The target was a DUF7768 domain-containing protein from Eubacteriales, possibly a single domain of it. An antibody Fv was modelled against a site spanning one face of a helix and the adjacent strands and loops.

Target sequence: MLKKGMYYICSPLSASTKEEIQKNMLQARHYMESISQSFSCRAIAPHAYLPELLDDQSQRERSLGLAIGQVLLSWCDGLIVCGDVISSGMKKEIEAAEKKQIPIYFYRENRRGFYISTYRKQERKNEMQI

Starting Fv: VH: QVQLVESGGGLVKPGGSLRLSCAASGFTFSTYDMTWIRQAPGQGLEWVSYINSDGSDTYYADSVKGRFTISRDNAKNSLFLQMNSLRVEDTAVYYCARYGALGRFDVWGQGTTVTVSS VL: DIQMTQSPSSLSASVGDRVTITCRASQSIMEIINWYQQKPGKAPKLLIYATDSLASGVPSRFSGSGSGTDFTLTISSLQPEDFATYYCQQFDESSPITFGQGTRLEIK

The two are predicted to dock like this:
Amino acid sequence: MLKKGMYYICSPLSASTKEEIQKNMLQARHYMESISQSFSCRAIAPHAYLPELLDDQSQRERSLGLAIGQVLLSWCDGLIVCGDVISSGMKKEIEAAEKKQIPIYFYRENRRGFYISTYRKQERKNEMQI
Amino acid sequence: QVQLVESGGGLVKPGGSLRLSCAASGFTFSTYDMTWIRQAPGQGLEWVSYINSDGSDTYYADSVKGRFTISRDNAKNSLFLQMNSLRVEDTAVYYCARYGALGRFDVWGQGTTVTVSS
Amino acid sequence: DIQMTQSPSSLSASVGDRVTITCRASQSIMEIINWYQQKPGKAPKLLIYATDSLASGVPSRFSGSGSGTDFTLTISSLQPEDFATYYCQQFDESSPITFGQGTRLEIK
Repeated sequence: MLKKGMYYICSPLSASTKEEIQKNMLQARHYMESISQSFSCRAIAPHAYLPELLDDQSQRERSLGLAIGQVLLSWCDGLIVCGDVISSGMKKEIEAAEKKQIPIYFYRENRRGFYISTYRKQERKNEMQI
Repeated sequence: QVQLVESGGGLVKPGGSLRLSCAASGFTFSTYDMTWIRQAPGQGLEWVSYINSDGSDTYYADSVKGRFTISRDNAKNSLFLQMNSLRVEDTAVYYCARYGALGRFDVWGQGTTVTVSS
Repeated sequence: DIQMTQSPSSLSASVGDRVTITCRASQSIMEIINWYQQKPGKAPKLLIYATDSLASGVPSRFSGSGSGTDFTLTISSLQPEDFATYYCQQFDESSPITFGQGTRLEIK
């Protein structure tokens, strides 16, 4: 169960086609909605919106987008890794969370809803089915 | 500079006990999760046990569960493995390793040898 | 538990060769595979983490790739110091950490 707070959504964005990028942005909004509706918390997904605000073809604006993400992460109480694909951008976010000692969670979907895991070794997880 | 040094290995009979130690230096030990990984002679690597940074969570491989206890003393920058009811199949070099994000073991000690034999 | 199977178990190659080692998971996993190099009498050393990220101080001739169940470590131009045993290691949030059985790379 997630405690009250703000949680950073870590999920894919970049892809080879504009259609896939849009799909990734929509998927990130889905994660944000699912988590925010199921818990007393705020889930944020900057990568779901920043490509609409900042010019991806501008090196300066791309760097600004990355900096905005890092600042937002530093204010979060947790980082939630969504999906099985771990992109290079996601690796950087996960490593930043580790350095800042921000707890890392995993979001997984099944046919009945979703669950969030906080441990993954030998322990059966404290799962919440929705 | 970043260093892990294991000690406490030796020869012991089946059913006996040993306590392994791992001394950490060159990094902030209390902020890192830690592990024990072992390697039997001529064999591959096997994860043994894990402990989180404040010692509140521990996990064990099925092969050692109930017999081994991992612990840490953050004030002394030390990791421990208490091994009880030792079996011949526990014979291995035991490594302590620092556990990083994405499940990586980025710092390893030199290992200490445990031999369980009649 | 997730089993990791490496191919080949051993390999003979010459200095300058391109070498590829394969690691296969028994089920689909997160794209988090770490690779280690171990020389005789020494502790393992991290080479690649999270499938394709080079660890600090590792030469650029080492690279990793893969997805789903199939992952590879590639050495683009083999050097004398690369003769060692290589291990893959999976990380999946729902399963204990496991290593492949190892691949011994020997000089031809």

Residues are numbered sequentially along each chain; antibody residues are marked VH or VL, and unmarked residues belong to the target. Initially, VH CDR3 and VL CDR2 met the helix bearing Lys91, Ile94 and Glu98. VL CDR1 lay along Asp84 to Ile86, VL CDR3 covered Phe106 and Arg108, and VH CDR2 reached the loop around Lys121. All structures and binding outcomes were computational estimates, and none was measured.

## Mutant 1

Our calculations indicated that VL Glu93→Pro favored complex formation. This CDR3 position gave up a salt bridge to Arg108 and a hydrogen bond to Ser117 but remained against Phe106. Elsewhere, VH Tyr50 gained a hydrogen bond to Arg120. Proline restricts the backbone and may have held the loop in a suitable shape. This mutant became the parent sequence.

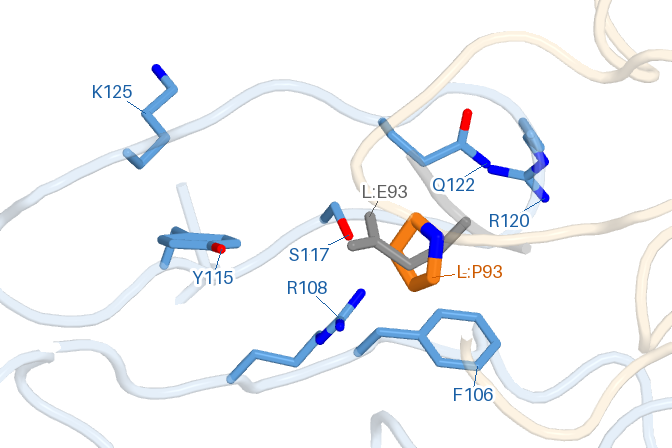
VL Glu93→Pro near Phe106, Arg108 and Ser117, with the old side chain gray, the new one orange and target residues blue. In every panel, a dashed line is a polar contact in that particular model; the description keeps to bonds found in a majority of the models.

## Mutant 2

After VH Gly100→Thr/VL Ala50→Gln, the Fv was predicted to hold the target far more loosely than the parent sequence did. It could not be placed reliably. VL Ala50 had rested against Lys91 and hydrogen-bonded to it through the backbone, so glutamine may have crowded the helix, although neither mutation was tested alone.

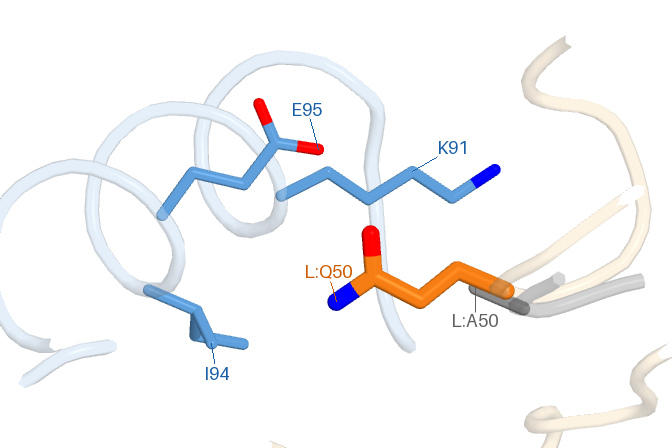
VL Ala50→Gln beside Lys91, Ile94 and Glu95.

## Mutant 3

For VH Tyr59→Glu, the computed effect on binding was neutral, and the parent sequence was retained. The CDR2 tyrosine had lain against Lys121, whereas glutamate found no lasting partner. A new salt bridge from VH Asp57 to Lys121 may have compensated.

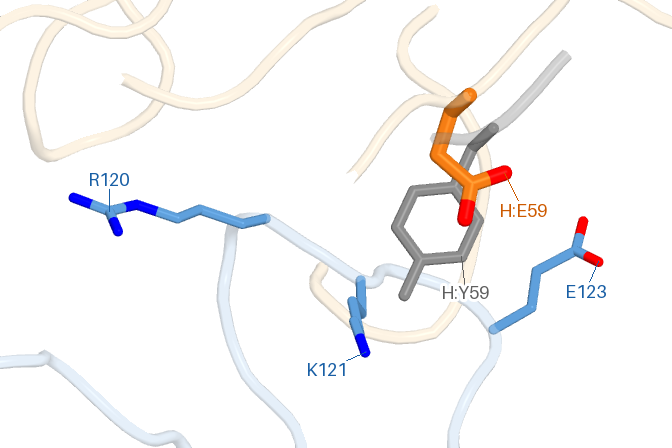
VH Tyr59→Glu with Arg120, Lys121 and Glu123.

## Mutant 4

The VL Ser53→His/VL Pro93→Met mutant was expected to bind far less avidly than the parent sequence. VL Ser53 had only grazed Lys91, while VL Pro93 had sat against Phe106. No dependable model of the complex emerged, leaving the loss of proline's rigidity as one possible cause.

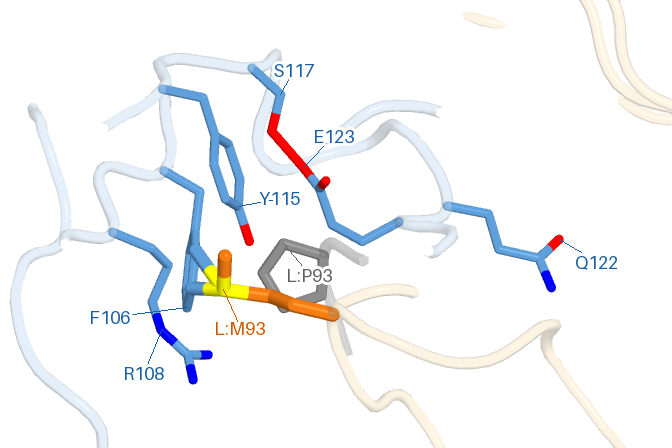
VL Pro93→Met near Phe106, Arg108 and Tyr115.

## Mutant 5

Calculations indicated that VH Tyr50→Trp/VL Ser53→Pro was neutral toward complex formation. Like tyrosine, tryptophan hydrogen-bonded to Arg120, in this case to its backbone, and it also reached Lys121. The proline made fuller contact with Lys91 than serine had. These additions brought no evident benefit, and neither mutation was kept.

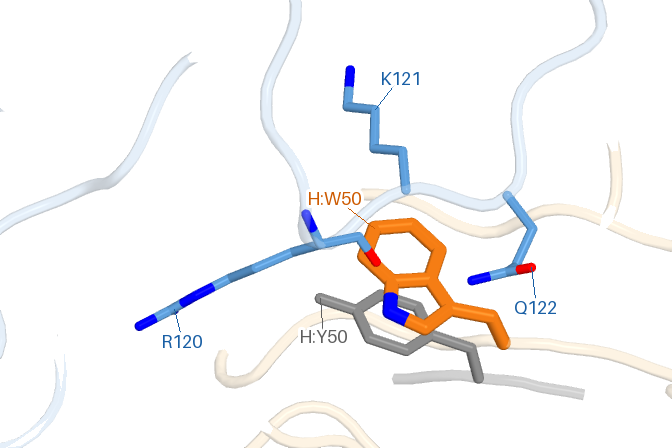
VH Tyr50→Trp with Arg120, Lys121 and Gln122.

## Mutant 6

With VH Leu102→Lys/VL Glu31→Pro, the modelled hold on the target was much looser than that of the parent sequence. The binding orientation became uncertain. Lysine brought a charge where leucine had met hydrophobic Ile94, and proline could have disrupted the main-chain hydrogen bond between VL Glu31 and Asp84. Either might account for the loss.

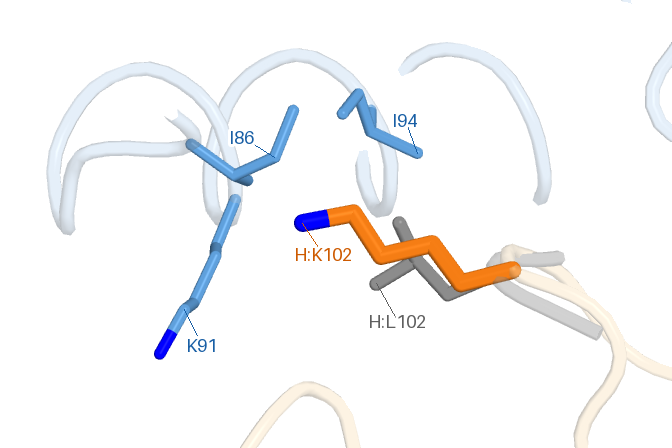
VH Leu102→Lys, superimposed on the parent's pose, with Ile86, Lys91 and Ile94.

## Mutant 7

For VL Ser28→Asn/VL Ser94→Gly, the binding prediction was favorable. VL position 28 had no persistent target contact before or after. VL Ser94 had brushed Arg108 and Gln122, while glycine lightly touched Ser117 and Arg120 to Glu123, and VH Tyr59 regained an initial contact with Glu123. Removing the side chain may have let the loops settle together, though its contribution was not isolated. Both mutations entered the parent sequence.

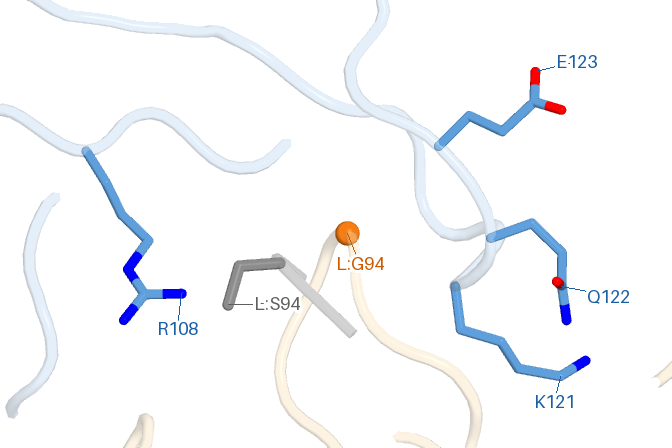
VL Ser94→Gly near Arg108, Lys121, Gln122 and Glu123.

## Mutant 8

The VH Gly103→Gln/VL Glu31→Leu mutant was predicted to bind much less avidly than the parent sequence. Glutamine reached Tyr119 from a previously unengaged position and leucine met Val85, but the main-chain bond to Asp84 disappeared. The Fv shifted and lost VH contacts with Gln122 and Glu123, suggesting that the new contacts came at the expense of overall fit.

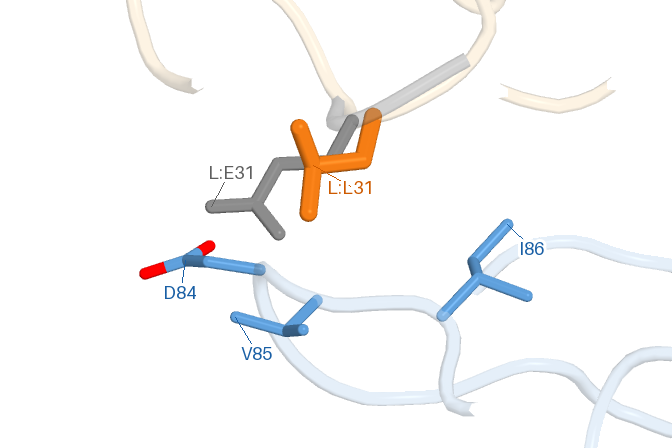
VL Glu31→Leu beside Asp84, Val85 and Ile86.

## Mutant 9

In our calculations, VH Tyr50→Trp alone neither favored nor disfavored complex formation. Both rings lay against Arg120, so the larger one apparently offered nothing extra. Tyrosine was retained.

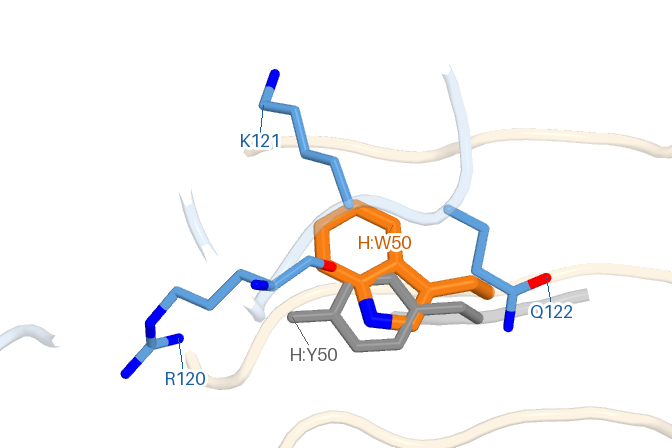
VH Tyr50→Trp near Arg120, Lys121 and Gln122.

## Mutant 10

After VH Leu102→Val/VL Gly94→Gln, the Fv was expected to grip the target far more weakly than the parent sequence did. Valine still contacted Ile94 and glutamine reached Tyr115, but VH Tyr59 lost Glu123. Shorter reach at the helix or added bulk in VL CDR3 could have been responsible.

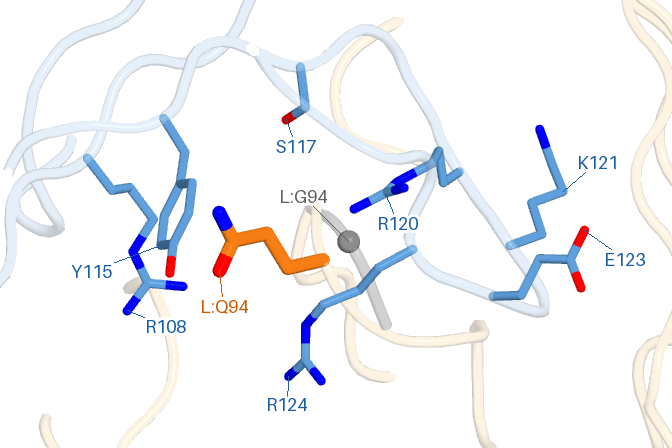
VL Gly94→Gln with Arg108, Tyr115 and Glu123.

## Mutant 11

For VL Asp92→Arg, the computed effect on binding was unfavorable. A salt bridge to Arg108 gave way to two neighboring positive charges, and the main-chain bond from VL Glu31 to Asp84 was also lost. This single mutation suggested that Arg108 was better served by an acidic partner here.

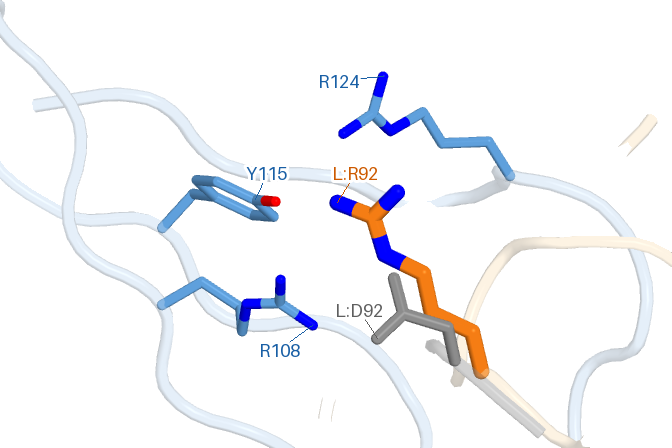
VL Asp92→Arg near Arg108, Tyr115 and Arg124.

## Mutant 12

The VH Gly100→Trp/VL Pro93→Ile mutant was predicted to bind less avidly than the parent sequence. Tryptophan covered Glu98 and Lys99, where glycine had scarcely reached the helix, and isoleucine added Arg108 and Tyr115 to the Phe106 contact. However, VH contacts with Gln101, Gln122 and Glu123 vanished, so the local gains may have disturbed the edges of the interface.

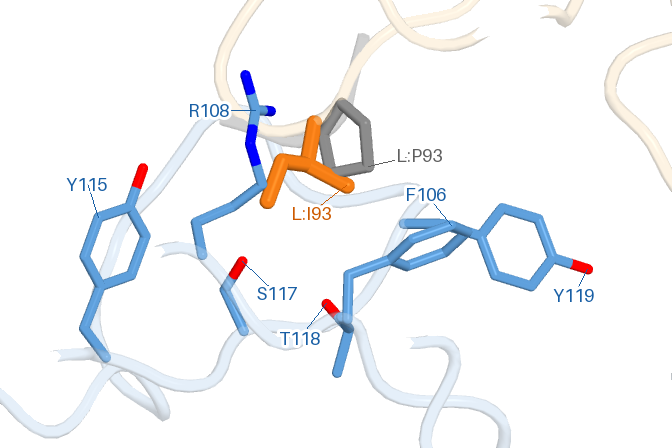
VL Pro93→Ile beside Phe106, Arg108 and Tyr115.

## Mutant 13

Calculations showed VH Asp57→Leu to be neutral toward complex formation, and it was not kept. A salt bridge to Arg120 was reduced to a glancing contact, implying that this CDR2 charge pair contributed little.

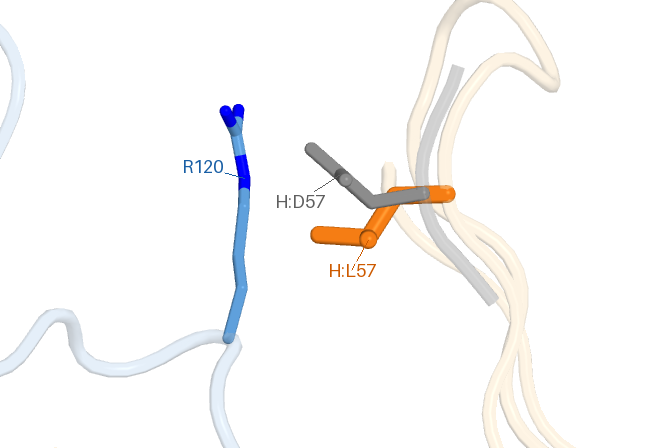
VH Asp57→Leu with Arg120.

## Mutant 14

After VH Gly100→Arg/VH Leu102→Phe, the Fv was predicted to hold the target more tightly than the parent sequence did. The new arginine formed a salt bridge to Glu98 as VH Arg104 lost its own. Phenylalanine spread across Lys91, Ile94 and Glu95, whereas leucine had met only Ile94. Better charge placement and broader coverage of the helix may together have outweighed a lost hydrogen bond from VL Ser53 to Lys91. Both mutations were carried forward.

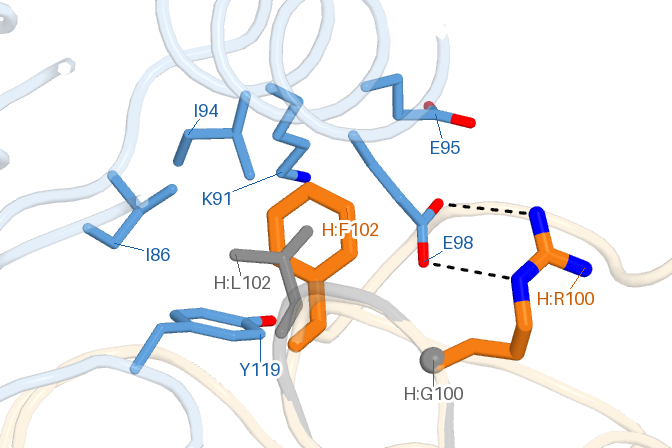
VH Gly100→Arg/VH Leu102→Phe with Lys91, Ile94, Glu95 and Glu98.

## Mutant 15

For VL Pro93→Arg, the binding prediction was strongly unfavorable. Arginine kept the Phe106 contact and paired with Asp84, but sat close to the like charge of Arg108. The Fv moved, breaking both the VL Asp92 salt bridge to Arg108 and the VL Glu31 main-chain bond to Asp84. The new ion pair apparently could not offset these losses.

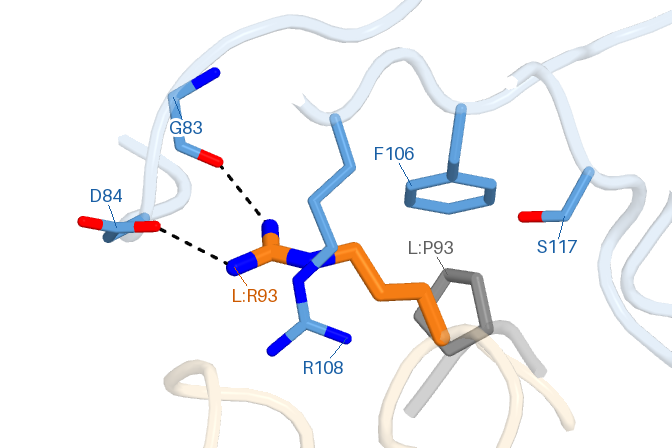
VL Pro93→Arg near Asp84, Phe106 and Arg108.

## Mutant 16

The VH Asp57→Glu/VH Arg100→His mutant was expected to bind less avidly than the parent sequence. VH Asp57 had no stable partner in this parent, and glutamate only skimmed Thr118 and Arg120. Histidine replaced the salt bridge to Glu98 with a hydrogen bond, and VL Tyr49 lost its packing against Glu95. Loss of charge pairing seemed the likelier cause but was not isolated.

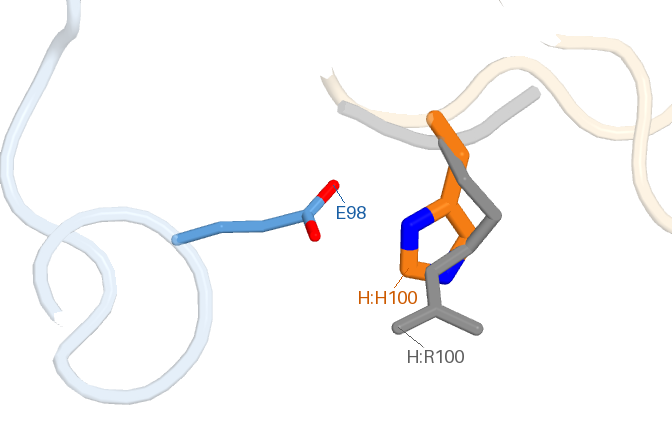
VH Arg100→His beside Glu98.

## Mutant 17

Our calculations indicated that VH Tyr50→Phe left complex formation about unchanged, and it was not adopted. Phenylalanine stayed against Arg120 and also met Gln122, suggesting that the tyrosine hydroxyl was dispensable.

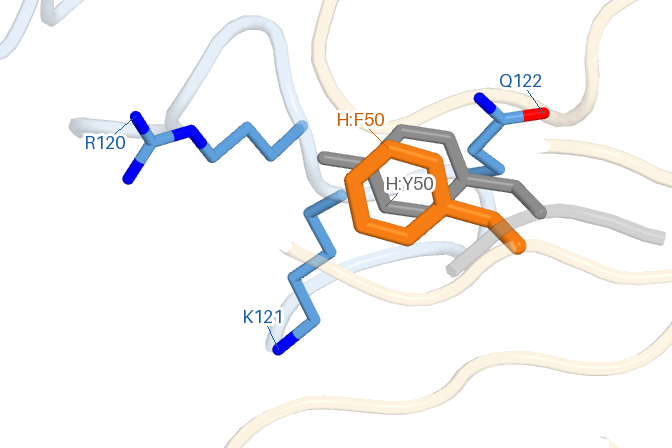
VH Tyr50→Phe with Arg120, Lys121 and Gln122.

## Final design and target preferences

The best design was mutant 14, carrying VH Gly100→Arg/VH Leu102→Phe/VL Ser28→Asn/VL Glu93→Pro/VL Ser94→Gly. Its predicted binding was far better than that of the starting Fv, with moderate confidence in the modelled interface.

Final Fv: VH: QVQLVESGGGLVKPGGSLRLSCAASGFTFSTYDMTWIRQAPGQGLEWVSYINSDGSDTYYADSVKGRFTISRDNAKNSLFLQMNSLRVEDTAVYYCARYRAFGRFDVWGQGTTVTVSS VL: DIQMTQSPSSLSASVGDRVTITCRASQNIMEIINWYQQKPGKAPKLLIYATDSLASGVPSRFSGSGSGTDFTLTISSLQPEDFATYYCQQFDPGSPITFGQGTRLEIK

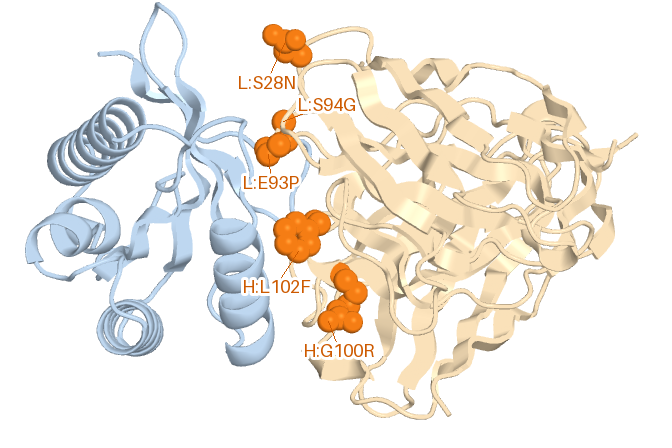
The final complex, with the target pale blue, the Fv pale orange and side chains differing from the start as orange spheres.

At the helix, the predictions favored arginine at VH 100 opposite Glu98, together with phenylalanine at VH 102 over Ile94. Alongside them, VL Tyr49 bonded to Glu95, and the small VL Ala50 and acidic VL Asp52 engaged Lys91. Around Ile86 and Phe106, the favored models used hydrophobic VL Met30, VL Ile32 and VL Phe91 and preserved the main-chain bond from VL Glu31 to Asp84. In VL CDR3, they favored an acid at 92 facing Arg108, proline at 93 and glycine at 94, the last introduced only together with VL Asn28. VH CDR2 was more tolerant: tyrosine, tryptophan or phenylalanine served at 50, and single mutations at 57 and 59 were neutral.

The predictions disfavored positive charge near Arg108 most clearly. Double mutants also argued, less directly, against enlarging VL 50 or VL 94, placing lysine or valine at VH 102, or disturbing the backbone at VL 31. Added contacts were not favored when they shifted the Fv from its position across the site.